A tryptophan in a loop, next to a proline, was the most distinctive residue at this site on ribosomal RNA large subunit methyltransferase H from Alphaproteobacteria. The sequence used may be just one domain of the protein, and the binder was a helical minibinder of 66 residues.

Target sequence: MKIKIIAFGKFKNSQEYRQIFEYYKKRINFDIKLIELKSLLKPKKLEKEKDEIKKYINNNEFTLAMDSRGEKIDSESFSKLLFQTFSGGFKVINFVIGSEEGLDTEIKKSFKCISFGNFTWPHLLVRVMLIEQIYRALEIKKKSNYHK

Starting binder: MSLEQKAIERMMEIFREFKKADKKRRKELRKELKDLKEYLKKKGIYTDFLKSLMERIKEIMEEISQ

Predicted complex (target, then binder):
């Protein structure tokens, strides 16, 4: 099992977000790769960022886009999605997180879009929210007390 | 900016200050975090994610206090 998190922006100036992200990553016992891409400049920022994202995605991998207008998913449904996807034959799951301006429409049309809430997250927090939900999905699978 | 976003930003500010703070200020920051939790509960917006984020921040704050 491998998860790739493809996200724009680096933790360089946000060490508190990095600390929380690393806290969860240390507690996950399978391969998680954070691919941090530079946010690109206007004009055509979203189009350029789409092209960068595509370099890290393979057709045999399962890809989800994080989008505030995507399907609202709770932690139990997310746990089922993750483990059913892996048991269904995918070896790699990709999560794509756009910059502060979001994702290009082609990305959002090409991949299933999900959201953990009804509001716009600060862009660095989305990856922290995501890795927490991945950790929670493991704890749900184990039926531990973490997910009460 | 939504109440949830404001709450997250305040939680991160509390965490950032806690790392640099002395014992007296740390006690105040723990109280502020607790008050924020009660506010979010009262407003009906203490979601699973906000709860988890707050719990992780509190755990890290306790680890750096020891």
């Amino acid at each position: 099992m491998k998860i790739k998190i493809i996200a724009f922006g680096k933790f360089k100036n946000s060490q508190e977000y990095r600390q929380i992200f690393e806290y969860y990553k240390k507690r996950i016992n399978f391969d998680i790769k954070l691919i941090e891409l530079k946010s690109l400049l206007k004009p055509k920022k979203l189009e350029k960022e789409k092209d960068e994202i595509k370099k890290y995605i393979n057709n045999n991998e399962f890809t989800l886009a994080m989008d505030s207008r995507g399907e609202k998913i709770d932690s139990e449904s997310f746990s089922k999605l993750l483990f059913q996807t892996f048991s269904g034959g995918f070896k790699v799951i990709n999560f794509v997180i756009g910059s502060e301006e979001g994702l290009d429409t082609e990305i959002k049309k090409s991949f299933k879009c999900i959201s953990f809430g009804n509001f716009t997250w600060p862009h660095l927090l989305v990856r922290v929210m995501l890795i927490e939900q991945i950790y929670r999905a493991l704890e749900i699978k184990k039926k531990s007390n973490y997910h009460k | 900016m939504s109440l949830e976003q404001k709450a997250i930003e305040r939680m991160m500010e509390i965490f950032r200050e806690f790392k640099k703070a002395d014992k007296k200020r740390r006690k105040e920051l723990r109280k502020e975090l607790k008050d924020l939790k009660e506010y979010l509960k009262k407003k009906g917006i203490y979601t699973d994610f906000l709860k988890s984020l707050m719990e992780r921040i509190k755990e890290i704050m306790e680890e750096i206090s020891q």

All structures and effects described here came from computation, and none was measured in an experiment. Each candidate was made from the best design so far, called the template, and compared with it. Changes always refer to binder residues. The starting design, which was the first template, had no reliably predicted position on the target.

## Candidate 1: R56→Q and I60→P

Both changes fell in the binder's third helix, where neither R56 nor I60 had contacts that could be assigned yet. The candidate was a poorer predicted binder and was dropped. Its placement was still uncertain. Proline lacks a backbone NH and tends to disrupt helices, which made it a plausible culprit, but the two changes were not tested separately.

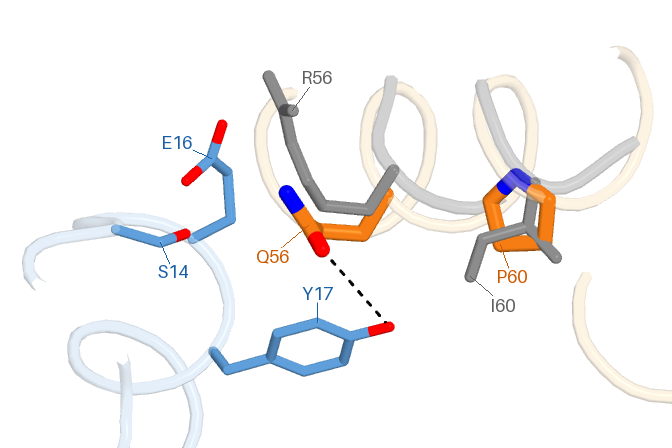
R56→Q and I60→P with target S14, E16 and Y17; in all close-ups the old side chain is gray, the new one orange and the target's residues blue. In every panel, a dashed line is a polar contact in that particular model; the discussion ignores those that don't recur across predictions.

## Candidate 2: Q5→W and F49→Y

Q5→W put a large ring in the first helix, and F49→Y added a hydroxyl in the third. Neither original residue had a known partner at this stage. The pair was predicted to impair binding and was not kept. With no dependable model of the complex, contacts could not explain why.

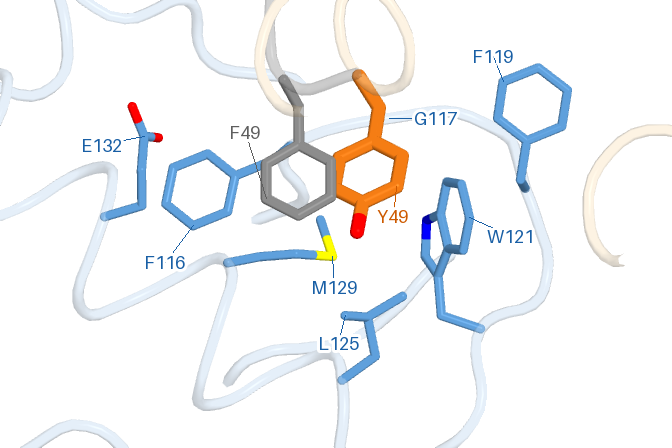
F49→Y with target F116, G117, F119, W121, L125, M129 and E132.

## Candidate 3: R16→K

This change exchanged one positive side chain for another in the first helix, where R16 had no assignable contacts. The modelled interaction got stronger, and the candidate became the template. The binder now had a credible position, with its K16 resting against target E16. A positive residue suits an acidic neighbor, but arginine is positive too, so lysine's slimmer tip may simply have fitted better.

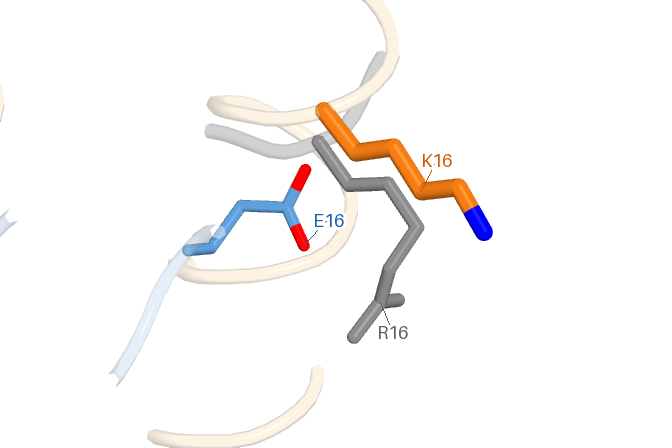
R16→K with target E16.

## Candidate 4: E63→L

E63, near the end of the third helix, only grazed target Y23. Replacing it with leucine was predicted to be tolerated, with no gain, so the template stayed. L63 made no lasting contact with the target. The position probably lay too near the rim for a hydrophobic side chain to be buried.

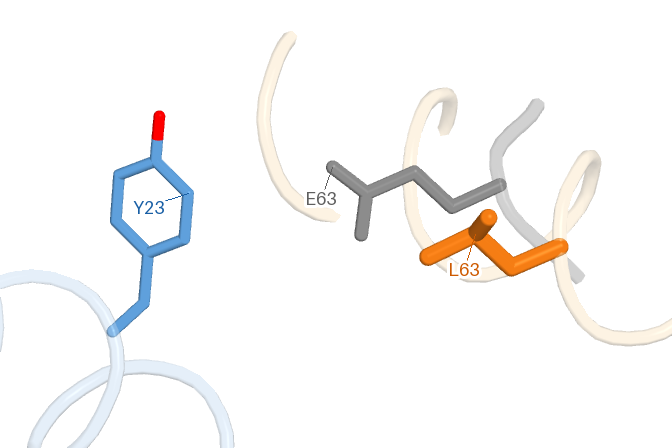
E63→L with target Y23.

## Candidate 5: M12→A

M12 in the first helix lay against target E16, Y17 and I20. Cutting it back to alanine was predicted to be severely damaging, and the change was discarded. The binder could no longer be placed with confidence. Methionine's long, flexible side chain had probably filled the space among those residues, which a methyl group could not do.

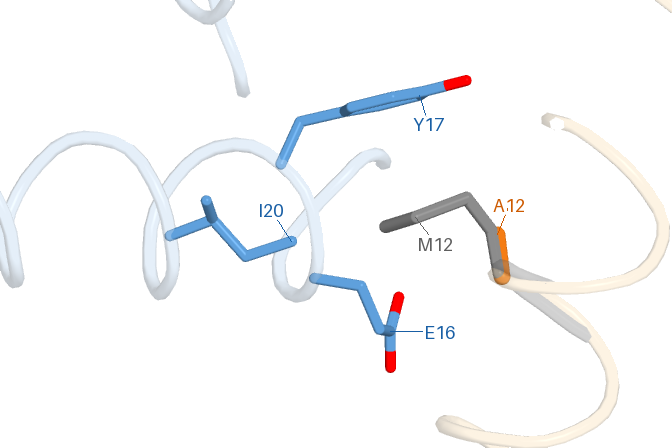
M12→A with target E16, Y17 and I20.

## Candidate 6: F15→E and E63→Y

F15 in the first helix pressed against target E16, Q19 and I20, while E63 merely brushed target Y23. With both changed, the modelled interaction got much weaker, and the template was retained. No reliable binding position remained. Glutamate at position 15 would have replaced a nonpolar contact with target I20 and brought a negative charge close to target E16. That seemed the likelier cause, although the new tyrosine could have contributed.

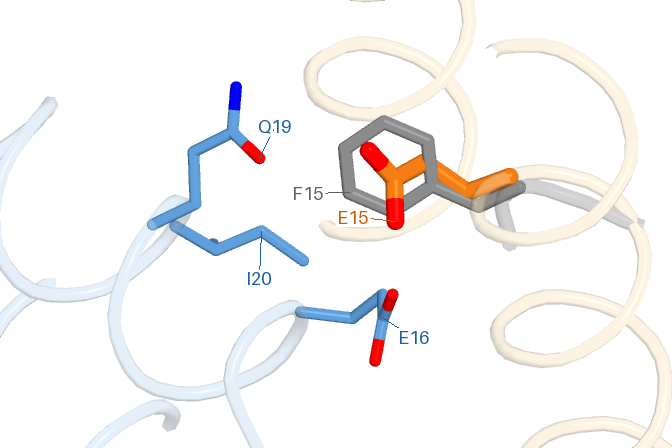
F15→E with target E16, Q19 and I20.

## Candidate 7: E63→D

This change kept the charge of E63 but shortened the side chain that skimmed target Y23. Predicted binding was essentially unchanged, and glutamate stayed. Like leucine before it, aspartate found no consistent partner. Two such different replacements with so little effect suggested that this template depended little on position 63.

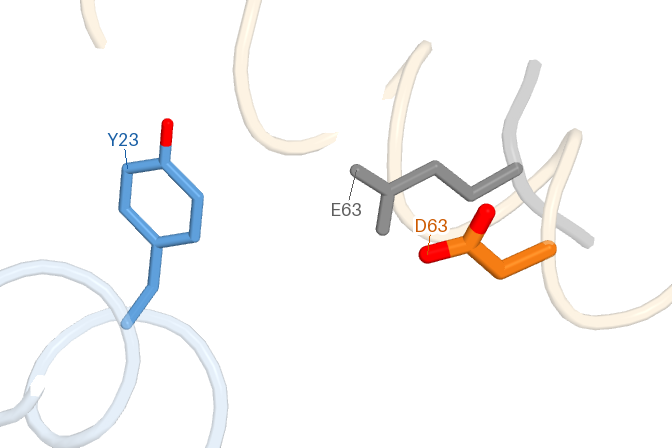
E63→D with target Y23.

## Candidate 8: K19→H

K19 in the first helix lay against target E16 and formed a salt bridge with it. The histidine version was a far poorer predicted binder and was set aside. Its position on the target became uncertain. Histidine is shorter than lysine and mostly uncharged at neutral pH, so it probably could not sustain the salt bridge.

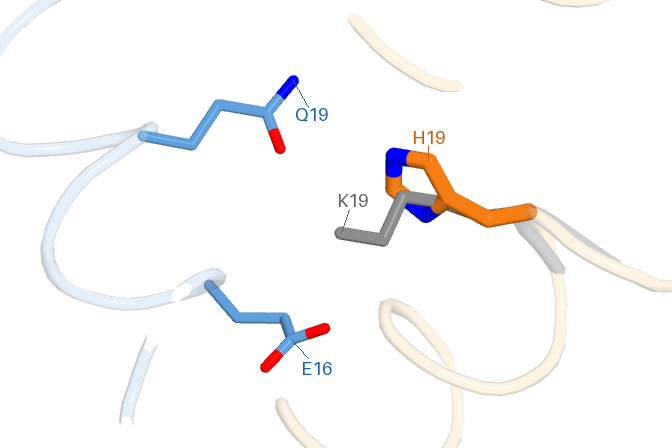
K19→H with target E16 and Q19.

## Candidate 9: M12→L and L50→R

M12 sat against target E16, Y17 and I20, and L50 in the third helix had only a glancing contact with target W121. Together, the changes were predicted to impair binding greatly, so neither was carried forward. The model no longer gave a trustworthy arrangement. Branched leucine may have fitted poorly where methionine had lain, or arginine may have disturbed a nonpolar region near the target's tryptophan. This pair could not distinguish the two explanations.

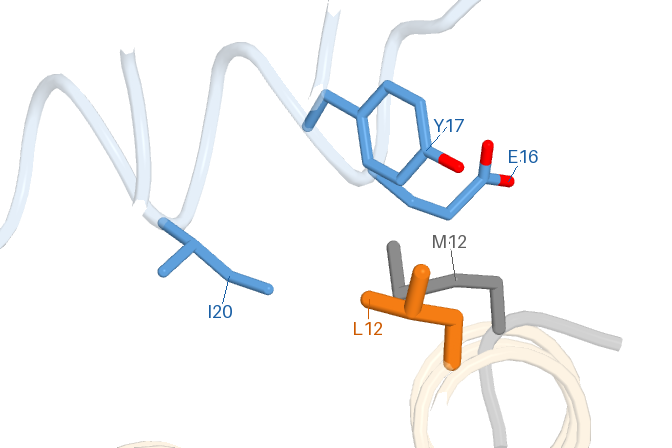
M12→L with target E16, Y17 and I20.

## Candidate 10: K16→D

Here the charge was reversed at binder K16, which rested on target E16. The modelled interaction got far weaker, and lysine was kept. The binder lost its well-defined placement, plausibly because two neighboring carboxylates repelled each other. Of the three residues tried here, lysine fared best, suggesting that both charge and shape mattered.

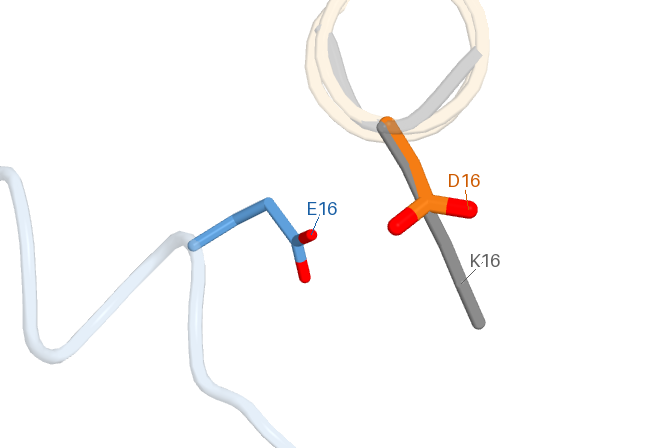
K16→D with target E16.

## Candidate 11: K51→L and I57→Y

In the third helix, K51 made marginal contact with target K148, and I57 nestled against target I20. The double change was predicted to be highly damaging and was rejected. No convincing complex emerged. A bulky tyrosine may have crowded the close fit between the two isoleucines, though an effect of losing the lysine could not be excluded.

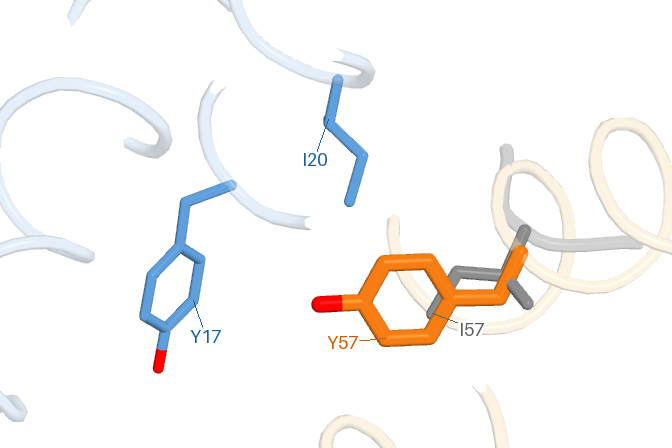
I57→Y with target Y17 and I20.

## Candidate 12: F49→V

F49 spread across a hydrophobic patch made of target W121, L125 and M129. Valine was predicted to be tolerated but offered no advantage, so the template kept phenylalanine. V49 reached only target M129. The contacts did not explain why shrinking the side chain cost so little, but the full ring appeared to be dispensable.

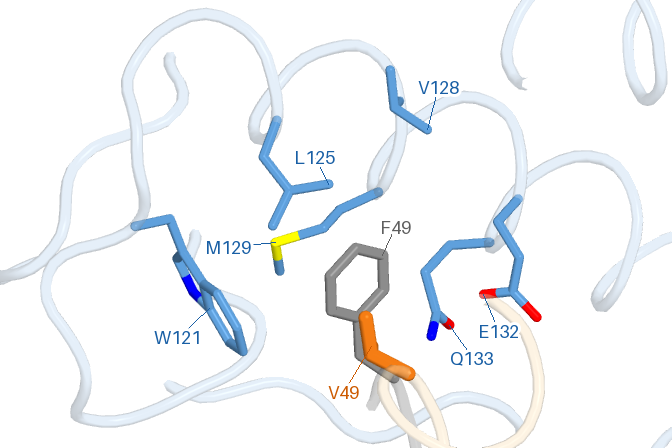
F49→V with target W121, L125, V128, M129, E132 and Q133.

## Candidate 13: Q5→L and E59→D

Q5 in the first helix leaned on target P122, and E59 in the third made a hydrogen bond to target Y23. This candidate was a better predicted binder and became the template, bringing both changes with it. L5 still lay on target P122, while D59 kept the hydrogen bond and also settled against target Y23. Leucine may have suited the nonpolar proline ring, and the shorter acid may have allowed a closer approach to the tyrosine. Neither change could be credited alone.

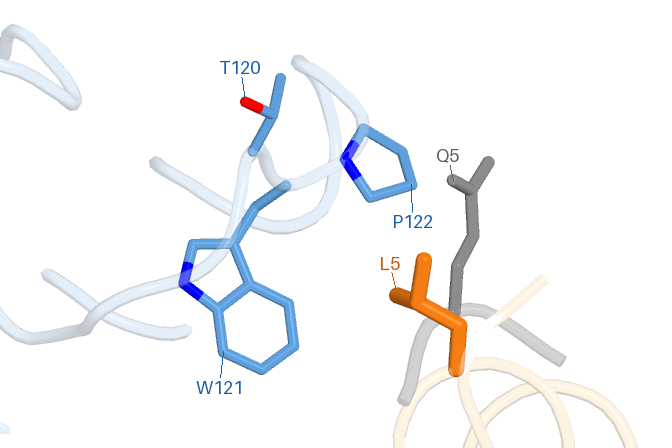
Q5→L with target T120, W121 and P122.

## Candidate 14: K19→H

This change was tried again on the new template, where K19 lay against target E16, formed a salt bridge with it and hydrogen-bonded to target Q19. It was predicted to impair binding, though less drastically than before, and was dropped. This time the complex stayed defined: H19 touched and hydrogen-bonded to target Q19 but lost target E16 altogether. That supported the inference that the charge pair was lysine's main contribution.

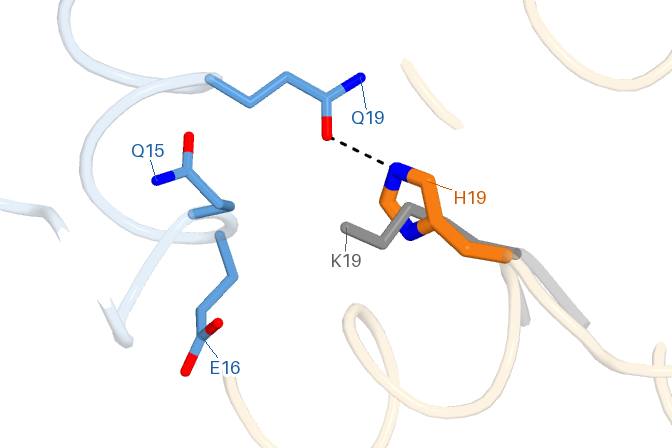
K19→H with target Q15, E16 and Q19.

## Candidate 15: R56→A

R56 in the third helix lay across target Y23 and Y24. With alanine in its place, the modelled interaction got much stronger, and this became the template. A56 still touched both tyrosines, while binder S52 lost a hydrogen bond to target Y146. The small, helix-friendly residue probably let the helix sit snugly against the rings without having to accommodate a long, charged side chain. The earlier glutamine here had come with a proline, so it was no clean test of size.

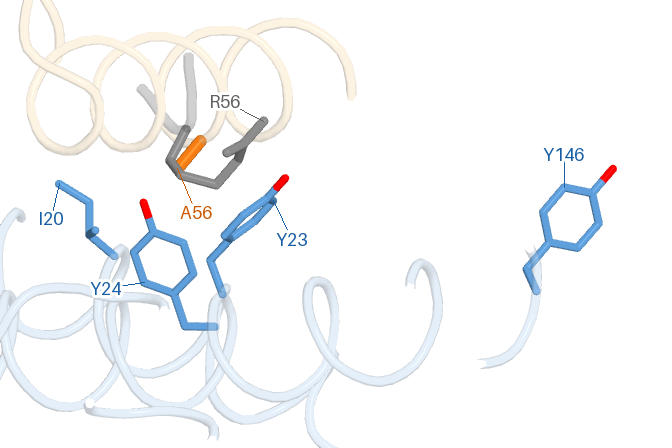
R56→A with target I20, Y23, Y24 and Y146.

## Candidate 16: F15→L and R30→K

F15 contacted target E16, Q19 and I20, whereas R30 in the second helix had no regular partner on the target. The pair was predicted to be neutral and was not adopted. L15 touched only target E16, and K30 stayed clear of the interface. Elsewhere, binder I60 gained contact with target Q19, and binder A56 lost contact with target Y24. A small rearrangement may have compensated for the missing ring.

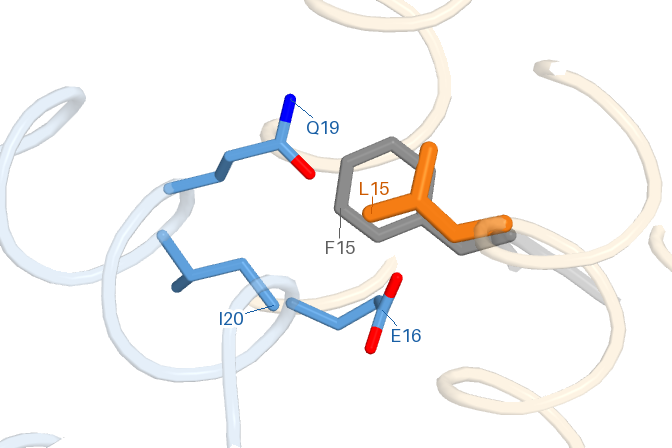
F15→L with target E16, Q19 and I20.

## Candidate 17: L5→W

L5 rested on target P122 in the loop. Swapping it for tryptophan left the modelled interaction about as strong as before, so leucine stayed. W5 lay on the same proline and gained no new partner. There seemed to be room for a large ring here, but no reward for it.

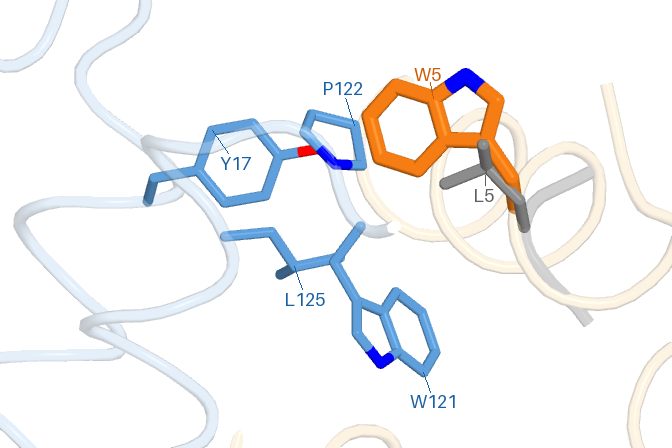
L5→W with target Y17, W121, P122 and L125.

## The final design and what the target wants

The best design was candidate 15, carrying Q5→L, R16→K, R56→A and E59→D. It was a far better predicted binder than the start, with a confidently modelled interface.

Final binder: MSLELKAIERMMEIFKEFKKADKKRRKELRKELKDLKEYLKKKGIYTDFLKSLMEAIKDIMEEISQ

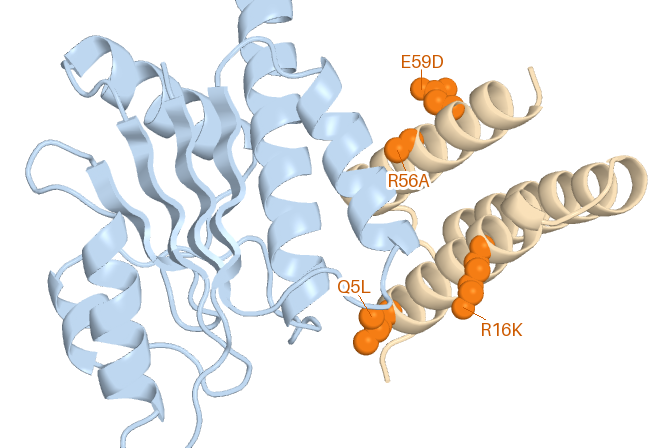
The whole final complex, with the target pale blue, the binder pale orange and the side chains that differ from the start as orange spheres.

The predictions favored nonpolar side chains around target I20, supplied by binder M12, F15, L53, I57 and I60. Methionine at position 12 had the clearest support, while position 15 appeared to accept leucine. Target E16 was best served by lysines at binder positions 16 and 19.

Against target Y23 and Y24, the predictions favored a small residue at binder position 56. Nearby, binder D59 hydrogen-bonded to target Y23, and binder S52 to target Y24 and E132. The patch at target W121, P122, L125 and M129 was covered by hydrophobic residues at binder positions 5, 8 and 49, with latitude in size at 5 and 49. Binder E63 ended up in a salt bridge with target R27, although it had been replaceable in an earlier template.

The clearest things to avoid, by these predictions, were alanine at binder position 12, aspartate at 16, histidine at 19 and arginine at 56. Glutamate at 15, tyrosine at 57 and proline at 60 also looked unfavorable, but each was tried only alongside another change.